Editing a nanobody against a bacterial glutaredoxin

The target is a bacterial glutaredoxin: MSDVKERIEKILEEHKAVLFMKGTPSFPQCGFSMRASAILQELGADYFAVDVLEDPEIREGIKVFGNWPTIPQLYVNKELLGGSDILMEMFETGELKAALEA

The starting binder is a nanobody: QVQLQESGGGLVQAGGSLRLSCAASGSLEKFIRVGWYRQAPGKQREFVAISIRKLLVYAGSVKGRFTISRDNAKNTVYLQMNSLEPEDTAVYYCNVRTPYYHYWGQGTQVTVSA

In silico complex, binder last:
Amino acid sequence: MSDVKERIEKILEEHKAVLFMKGTPSFPQCGFSMRASAILQELGADYFAVDVLEDPEIREGIKVFGNWPTIPQLYVNKELLGGSDILMEMFETGELKAALEA
Amino acid sequence: QVQLQESGGGLVQAGGSLRLSCAASGSLEKFIRVGWYRQAPGKQREFVAISIRKLLVYAGSVKGRFTISRDNAKNTVYLQMNSLEPEDTAVYYCNVRTPYYHYWGQGTQVTVSA
């Protein structure tokens, strides 16, 4: 049974931190994804990156799953923290580091 | 528009406890993040505790002493503050966020005397 929700849930079960992004951390394909991955790199975070450009079902499915209209999306312990702008705010306040360590 | 009303602040001696409440005028389930922030005189506002749905996150200075919780039936967020120290003296603000907006309460003063 192929269900994009189940596929997303499996990824979130297998990894504490997951970034759904356009491109990869080595080759981000948009400025918002670039900023999100750069923030995580600056923190030295251990995270799994999912390139949604390689999987159109996940690209559209993650927006429904998170009830969040854009890419990137960062999940920690299966909870959506936000996209690029919220991650920048959380990075600046120390909230992001604390969330990754929670 | 969401209205937030904090209560439960006051004067307490070091080592004491207080429980802050933040009543929201709408369903808390709509917000991706709810939390408590504080601002001491002459300092920048800092986060204290946030709840991202089931994920609870604490500033290092309060971890183990403070607990955030919520009661969705009452649309209320709580901050239980134990083992209070003079350094916890600040105005405490409730904050909630959607993907597009965030809303702040007016604040409640907490003063911890030595």

The site on the target takes in a loop carrying W68 and P69, a stretch of strand and loop from V76 to G82, and a mostly helical region from I86 to A99. Greasy side chains lie here among the acidic E79, E89 and E95. Residues are numbered sequentially along each chain, with no antibody numbering scheme, and every edit is to the nanobody. All structures and binding outcomes here are computed, not measured.

The first mutant is I32N, in CDR1, where the isoleucine rests against the target's W68. Binding is predicted to improve, and this becomes the best design so far. The asparagine only brushes the target's L80, and the binder's R33 loses its salt bridge to the target's E95, so the contacts don't explain the gain.

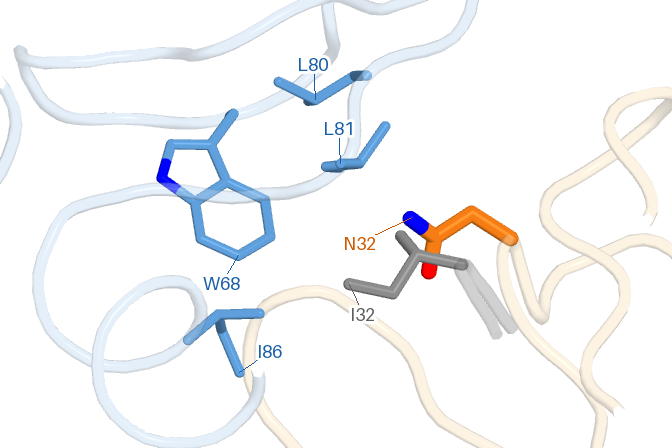
I32N beside the target's W68, L80, L81 and I86, with the old side chain gray, the new one orange and target residues blue. Each close-up shows one of several predicted models, with close polar atoms joined by dashes; the text follows the consensus of the predictions, so the two can differ.

The next mutant combines I52V in CDR2 with R97G and P99S in CDR3. The old residues lie against the target's L81, form a salt bridge with its E89 and lean on its W68, respectively. As far as predicted binding goes, the set is highly detrimental and is dropped. Valine still reaches L81, but glycine makes no lasting contact and serine only grazes G82, G83 and I86. Losing both CDR3 contacts is a plausible cause.

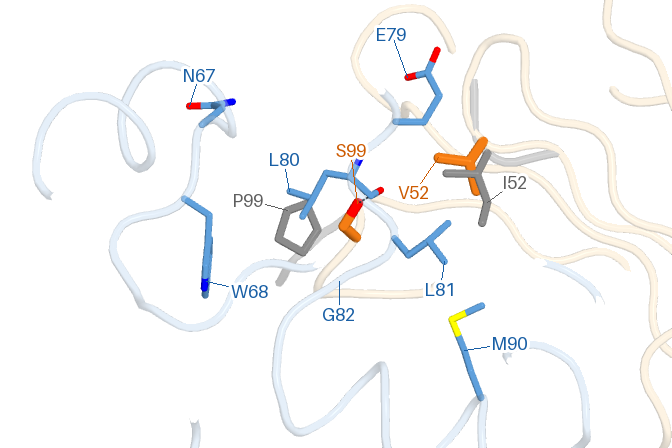
I52V and P99S near the target's W68, L81 and G82.

I50K and L55T both change CDR2, where I50 sits against the target's E95 and L55 covers its V76, N77 and E79. When they are applied, the hold on the target should weaken sharply, so neither is kept. The mutant cannot be placed on the target with confidence, which leaves no contacts to show which edit is responsible.

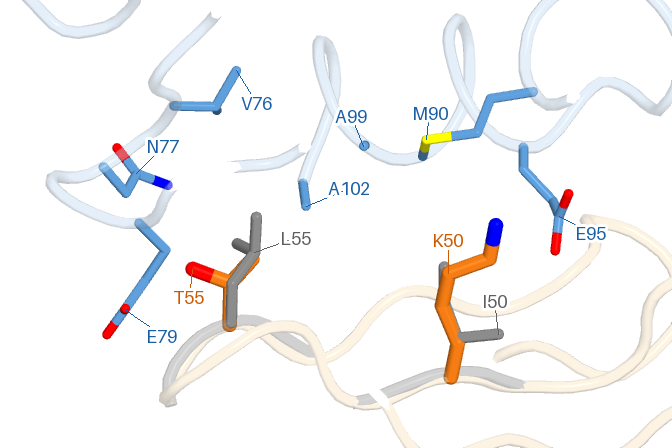
L55T and I50K laid onto the earlier design's pose, near the target's V76, N77, E79 and E95.

I52V, R97Y and P99A revisit the residues that meet the target's L81, E89 and W68. On this prediction, they would make binding weaker, and they are set aside. Valine keeps L81, tyrosine settles against I86, and alanine skims W68 and I86. The binder's R33 regains its bridge to E95. Tyrosine has bulk but no charge to offer E89, which may be part of the cost.

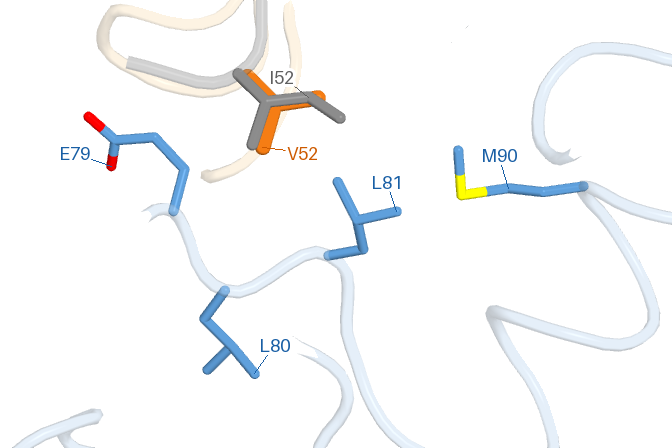
I52V among the target's E79, L80, L81 and M90.

P99Q and H102K are both in CDR3. The proline touches the target's W68, while the histidine has no regular partner. Predicted binding improves, and both edits join I32N in the best design so far. Glutamine stays against W68, lysine forms a salt bridge with the target's E89, and the binder's R33 pairs with E95 again. Extra positive charge should suit this acidic helix, though the two edits are not tested apart.

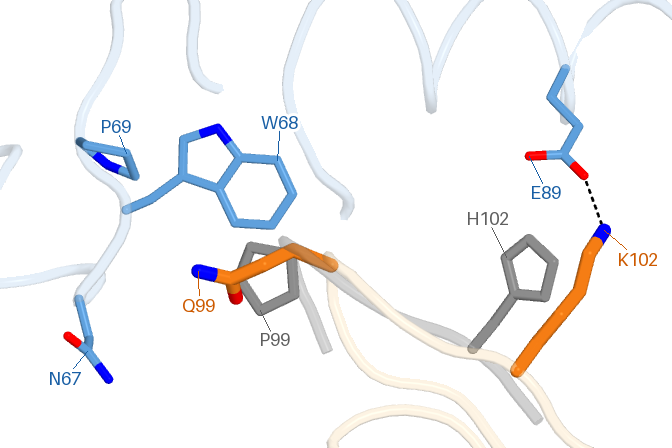
P99Q and H102K with the target's W68, P69 and E89.

R33I replaces the CDR1 arginine that pairs with the target's E95. For modelled binding the edit is neutral, and it is not adopted. Isoleucine nestles against the target's M90, while the binder's R97 takes over the bridge to E95. Its N32 also gains contact with W68 and a hydrogen bond to the backbone of L81. These new interactions probably cover the loss.

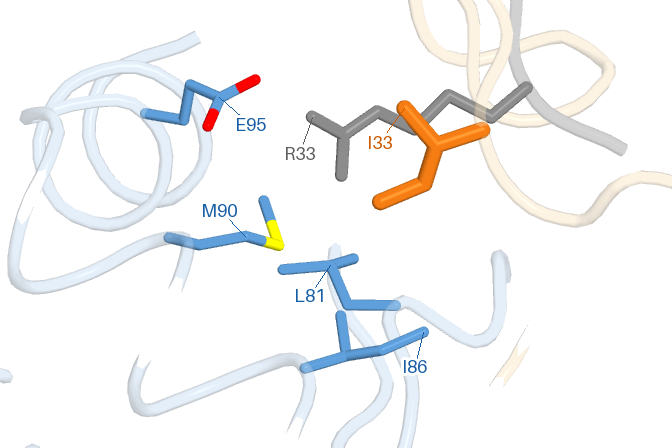
R33I near the target's L81, I86, M90 and E95.

Y100F removes the hydroxyl from a CDR3 tyrosine that just grazes the target's P69. With it applied, binding should persist about unchanged, so the tyrosine stays. Phenylalanine has no consistent contact with the target, which suggests the hydroxyl contributes little.

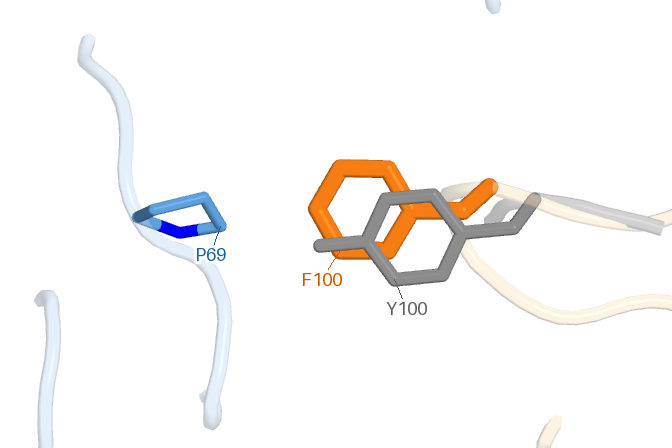
Y100F beside the target's P69.

I50K now comes alone, replacing the isoleucine against the target's E95. On this prediction, it would make binding little different, and it is left out. Lysine forms a salt bridge with E95, but the binder's R33 gives up its own, turning to W68 and the backbone of L80 and L81. The binder's F47 also loses the target's A98. One bridge seems simply to replace another. This casts suspicion on L55T in the earlier pair, although the background has since changed.

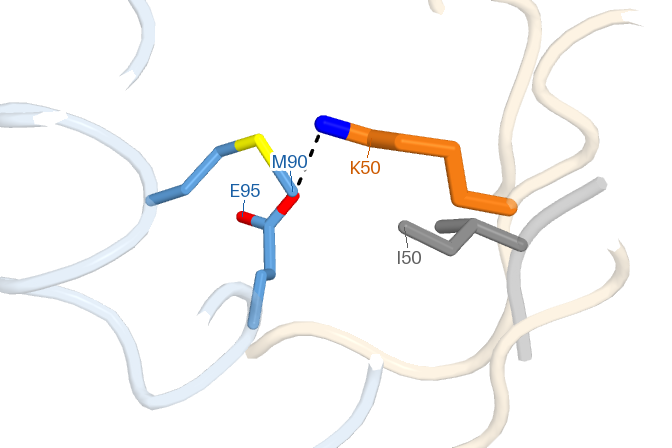
I50K with the target's M90 and E95.

I52T, Q99E and Y100L alter the residues lying against the target's L81, resting on its W68 and brushing its P69. Predicted binding suffers badly, and all three are discarded. No reliable bound arrangement emerges. A polar group beside L81 or a new negative charge near an acidic site could be unfavorable, but these are guesses.

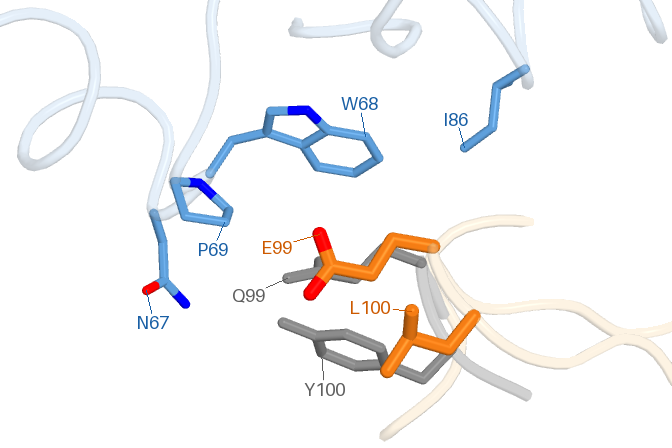
Q99E and Y100L near the target's W68, P69 and I86.

I52V, R53G and T98G shrink three side chains. I52 meets the target's L81, R53 lies along its E79, and T98 in CDR3 has no steady partner. As far as predicted binding goes, the trio is beneficial and enters the best design so far. Valine holds L81, while the glycines lightly touch E79 (from position 53) and W68 and I86 (from 98). The binder's N32 now hydrogen bonds to the backbone of L80 and L81, and its R33 switches from E95 to E89. Less bulk may let the loops settle against the strand, though no single edit can be credited.

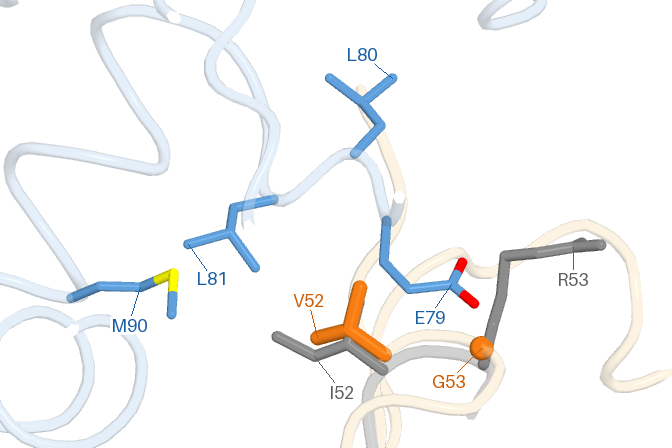
I52V and R53G along the target's E79, L80 and L81.

V52R and L55T change the valine on the target's L81 and the leucine spanning its V76, N77 and E79. When they are applied, binding should weaken greatly, so they go no further. Arginine keeps L81 and bridges to E79, but threonine retains only a faint touch on E79. The binder's Y37 and F47 pick up the target's T93 and its R97 pairs with E95, while N32 loses its backbone bonds and R33 its bridge to E89. The nanobody appears to shift, and the new salt bridges evidently do not compensate.

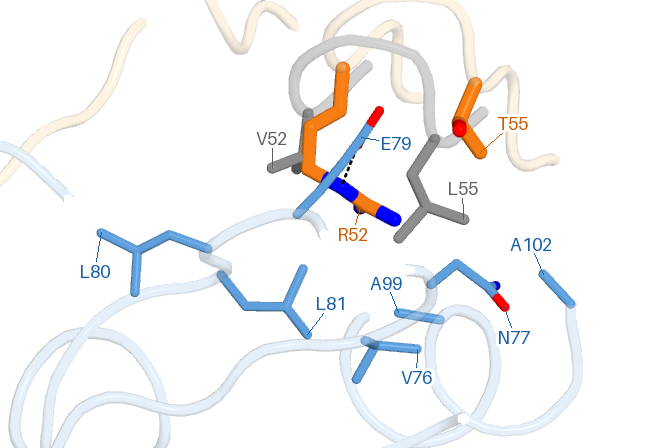
V52R and L55T near the target's V76, N77, E79 and L81.

Q99F puts an aromatic ring where glutamine rests on the target's W68 and P69. On this prediction, it would leave binding much the same, and glutamine is retained. Phenylalanine keeps those contacts and adds T70, while the binder's R33 slips off M90. The wider contact may be offset by that loss.

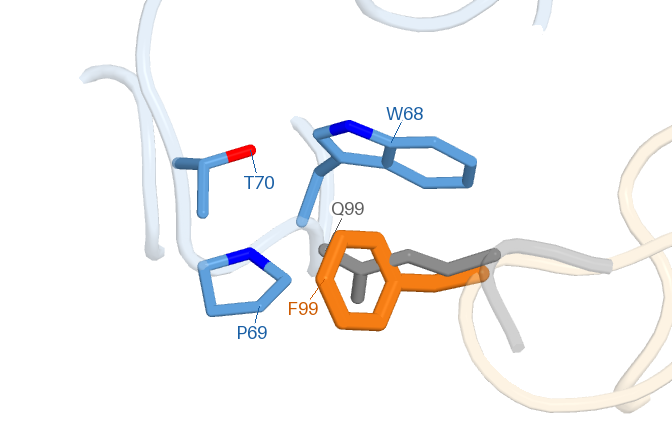
Q99F against the target's W68, P69 and T70.

In the mutant N32Q, K54E and Q99P, the old asparagine bonds to the backbone of the target's L80 and L81, the CDR2 lysine bonds to E79 through its own backbone, and the glutamine lies on W68 and P69. Modelled binding suffers, and the set is rejected. All those contacts survive, and Q32 also leans on W68 and L81. The binder's R33 gains a bridge to E95 but leaves M90. The contacts explain little, though E54 might be repelled by the target's E79.

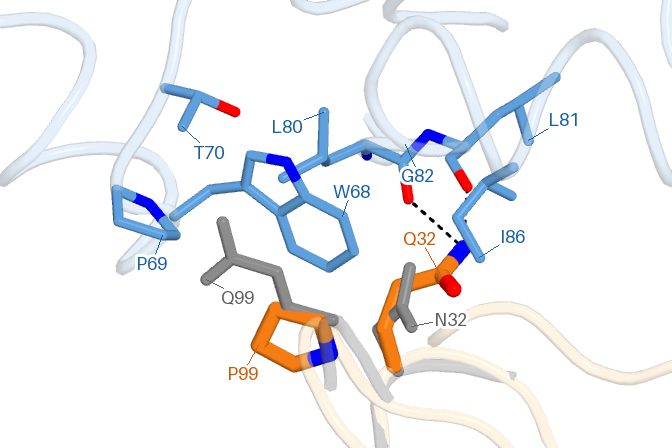
N32Q and Q99P near the target's W68, P69, L80 and L81.

R33N, V52L and K102R come next. R33 and K102 both pair with the target's E89, R33 also touches M90, and V52 sits on L81. For predicted binding the combination is neutral and is not carried forward. Leucine and arginine preserve the old contacts, while asparagine only skims L81, I86 and M90. The binder's R97 gains E95 and its Y100 gains P69, but N32 loses its bond to L81, F47 leaves A98 and L55 leaves N77. Again, other arginines seem able to cover for R33.

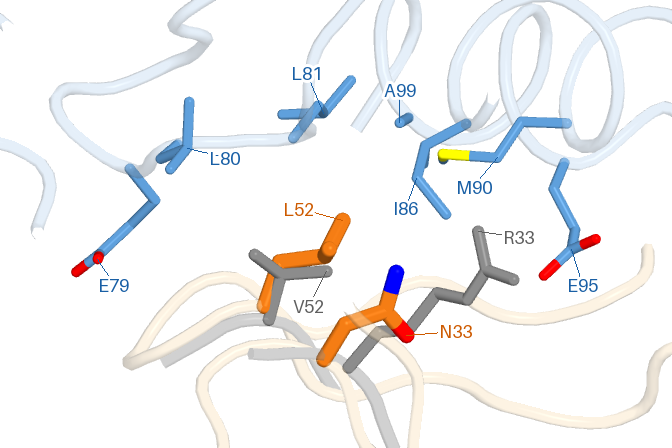
V52L and R33N near the target's L81, I86, M90 and E95.

L55Q puts a polar side chain in place of the leucine over the target's V76, N77 and E79. With it applied, binding should weaken, so leucine stays. Glutamine hydrogen bonds to N77 but gives up the broader packing. The binder's N32 gains W68 and loses its bond to L80, while R33 gains E95 and loses M90. This spot probably favors a greasy side chain, which also fits both mutants containing L55T.

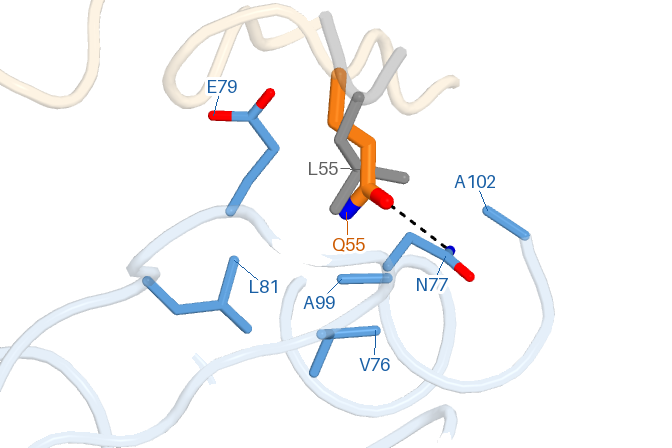
L55Q near the target's V76, N77 and E79.

K54Q removes the charge from the residue whose backbone bonds to the target's E79. On this prediction, it would make binding essentially no different, and it is not taken up. The bond remains, as expected for one that needs no side chain, so a positive charge here seems dispensable.

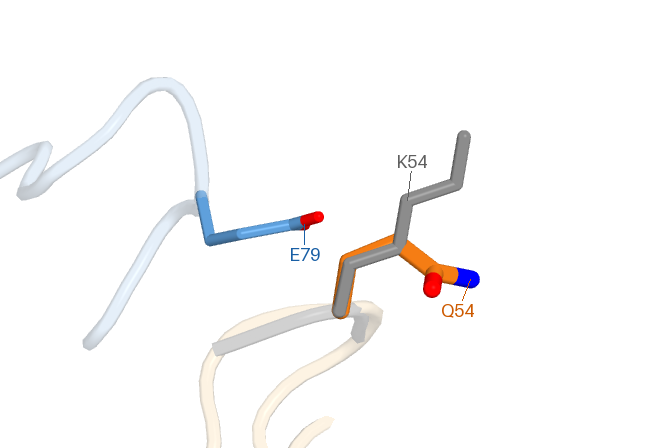
K54Q beside the target's E79.

V52P and G53V replace the valine on the target's L81 and the glycine brushing its E79. Predicted binding suffers, and neither is kept. Proline only grazes E79, L80 and L81, although the binder's V53 and L55 gain backbone hydrogen bonds to E79. Its N32 picks up W68, and R33 abandons E89 and M90 for E95. Looser packing on L81 or a stiffer loop could be responsible.

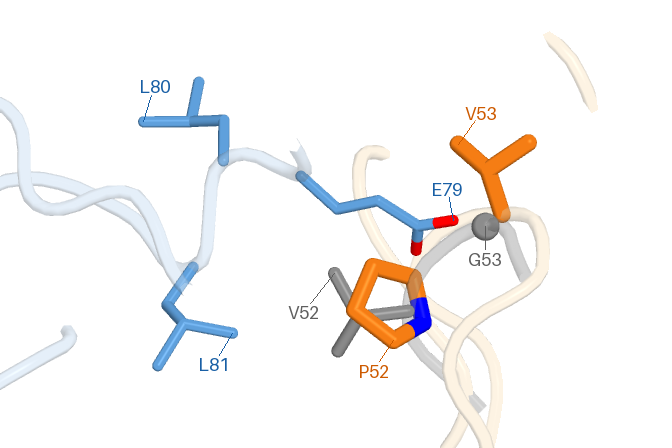
V52P and G53V along the target's E79, L80 and L81.

The best design overall carries I32N, I52V, R53G, T98G, P99Q and H102K. It is predicted to bind far better than the start, with a confidently modelled interface: QVQLQESGGGLVQAGGSLRLSCAASGSLEKFNRVGWYRQAPGKQREFVAISVGKLLVYAGSVKGRFTISRDNAKNTVYLQMNSLEPEDTAVYYCNVRGQYYKYWGQGTQVTVSA

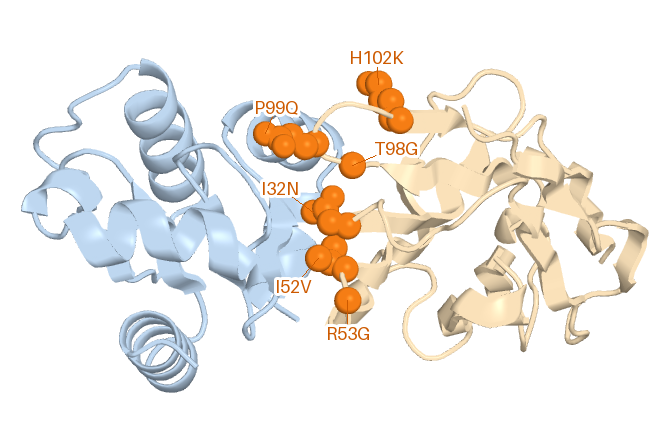
The final complex, with the target pale blue, the binder pale orange and side chains that differ from the start as orange spheres.

The predictions favor a binder that grips the target's strand with both grease and hydrogen bonds. That means leucine at binder position 55 over V76, N77 and E79, a medium aliphatic residue at 52 on L81, and asparagine at 32 bonding to the backbone of L80 and L81. Position 54 contributes through its backbone, and glycines at 53 and 98 belong to the favored combination.

On the helical side, they favor positive charge around the target's E89, supplied by the binder's R97, K102 and R33, though R33 is replaceable. The binder's Y37, F47 and I50 surround E95, and its V57 covers the target's A98 and A99, but of these only position 50 is varied. Glutamine or phenylalanine at binder position 99 suits W68 and P69.

The clearest thing to avoid is a polar replacement for the binder's L55. Losing R97, putting proline, threonine or arginine at 52, and adding acidic residues at 54 or 99 also accompany weaker predicted binding, though only alongside other edits.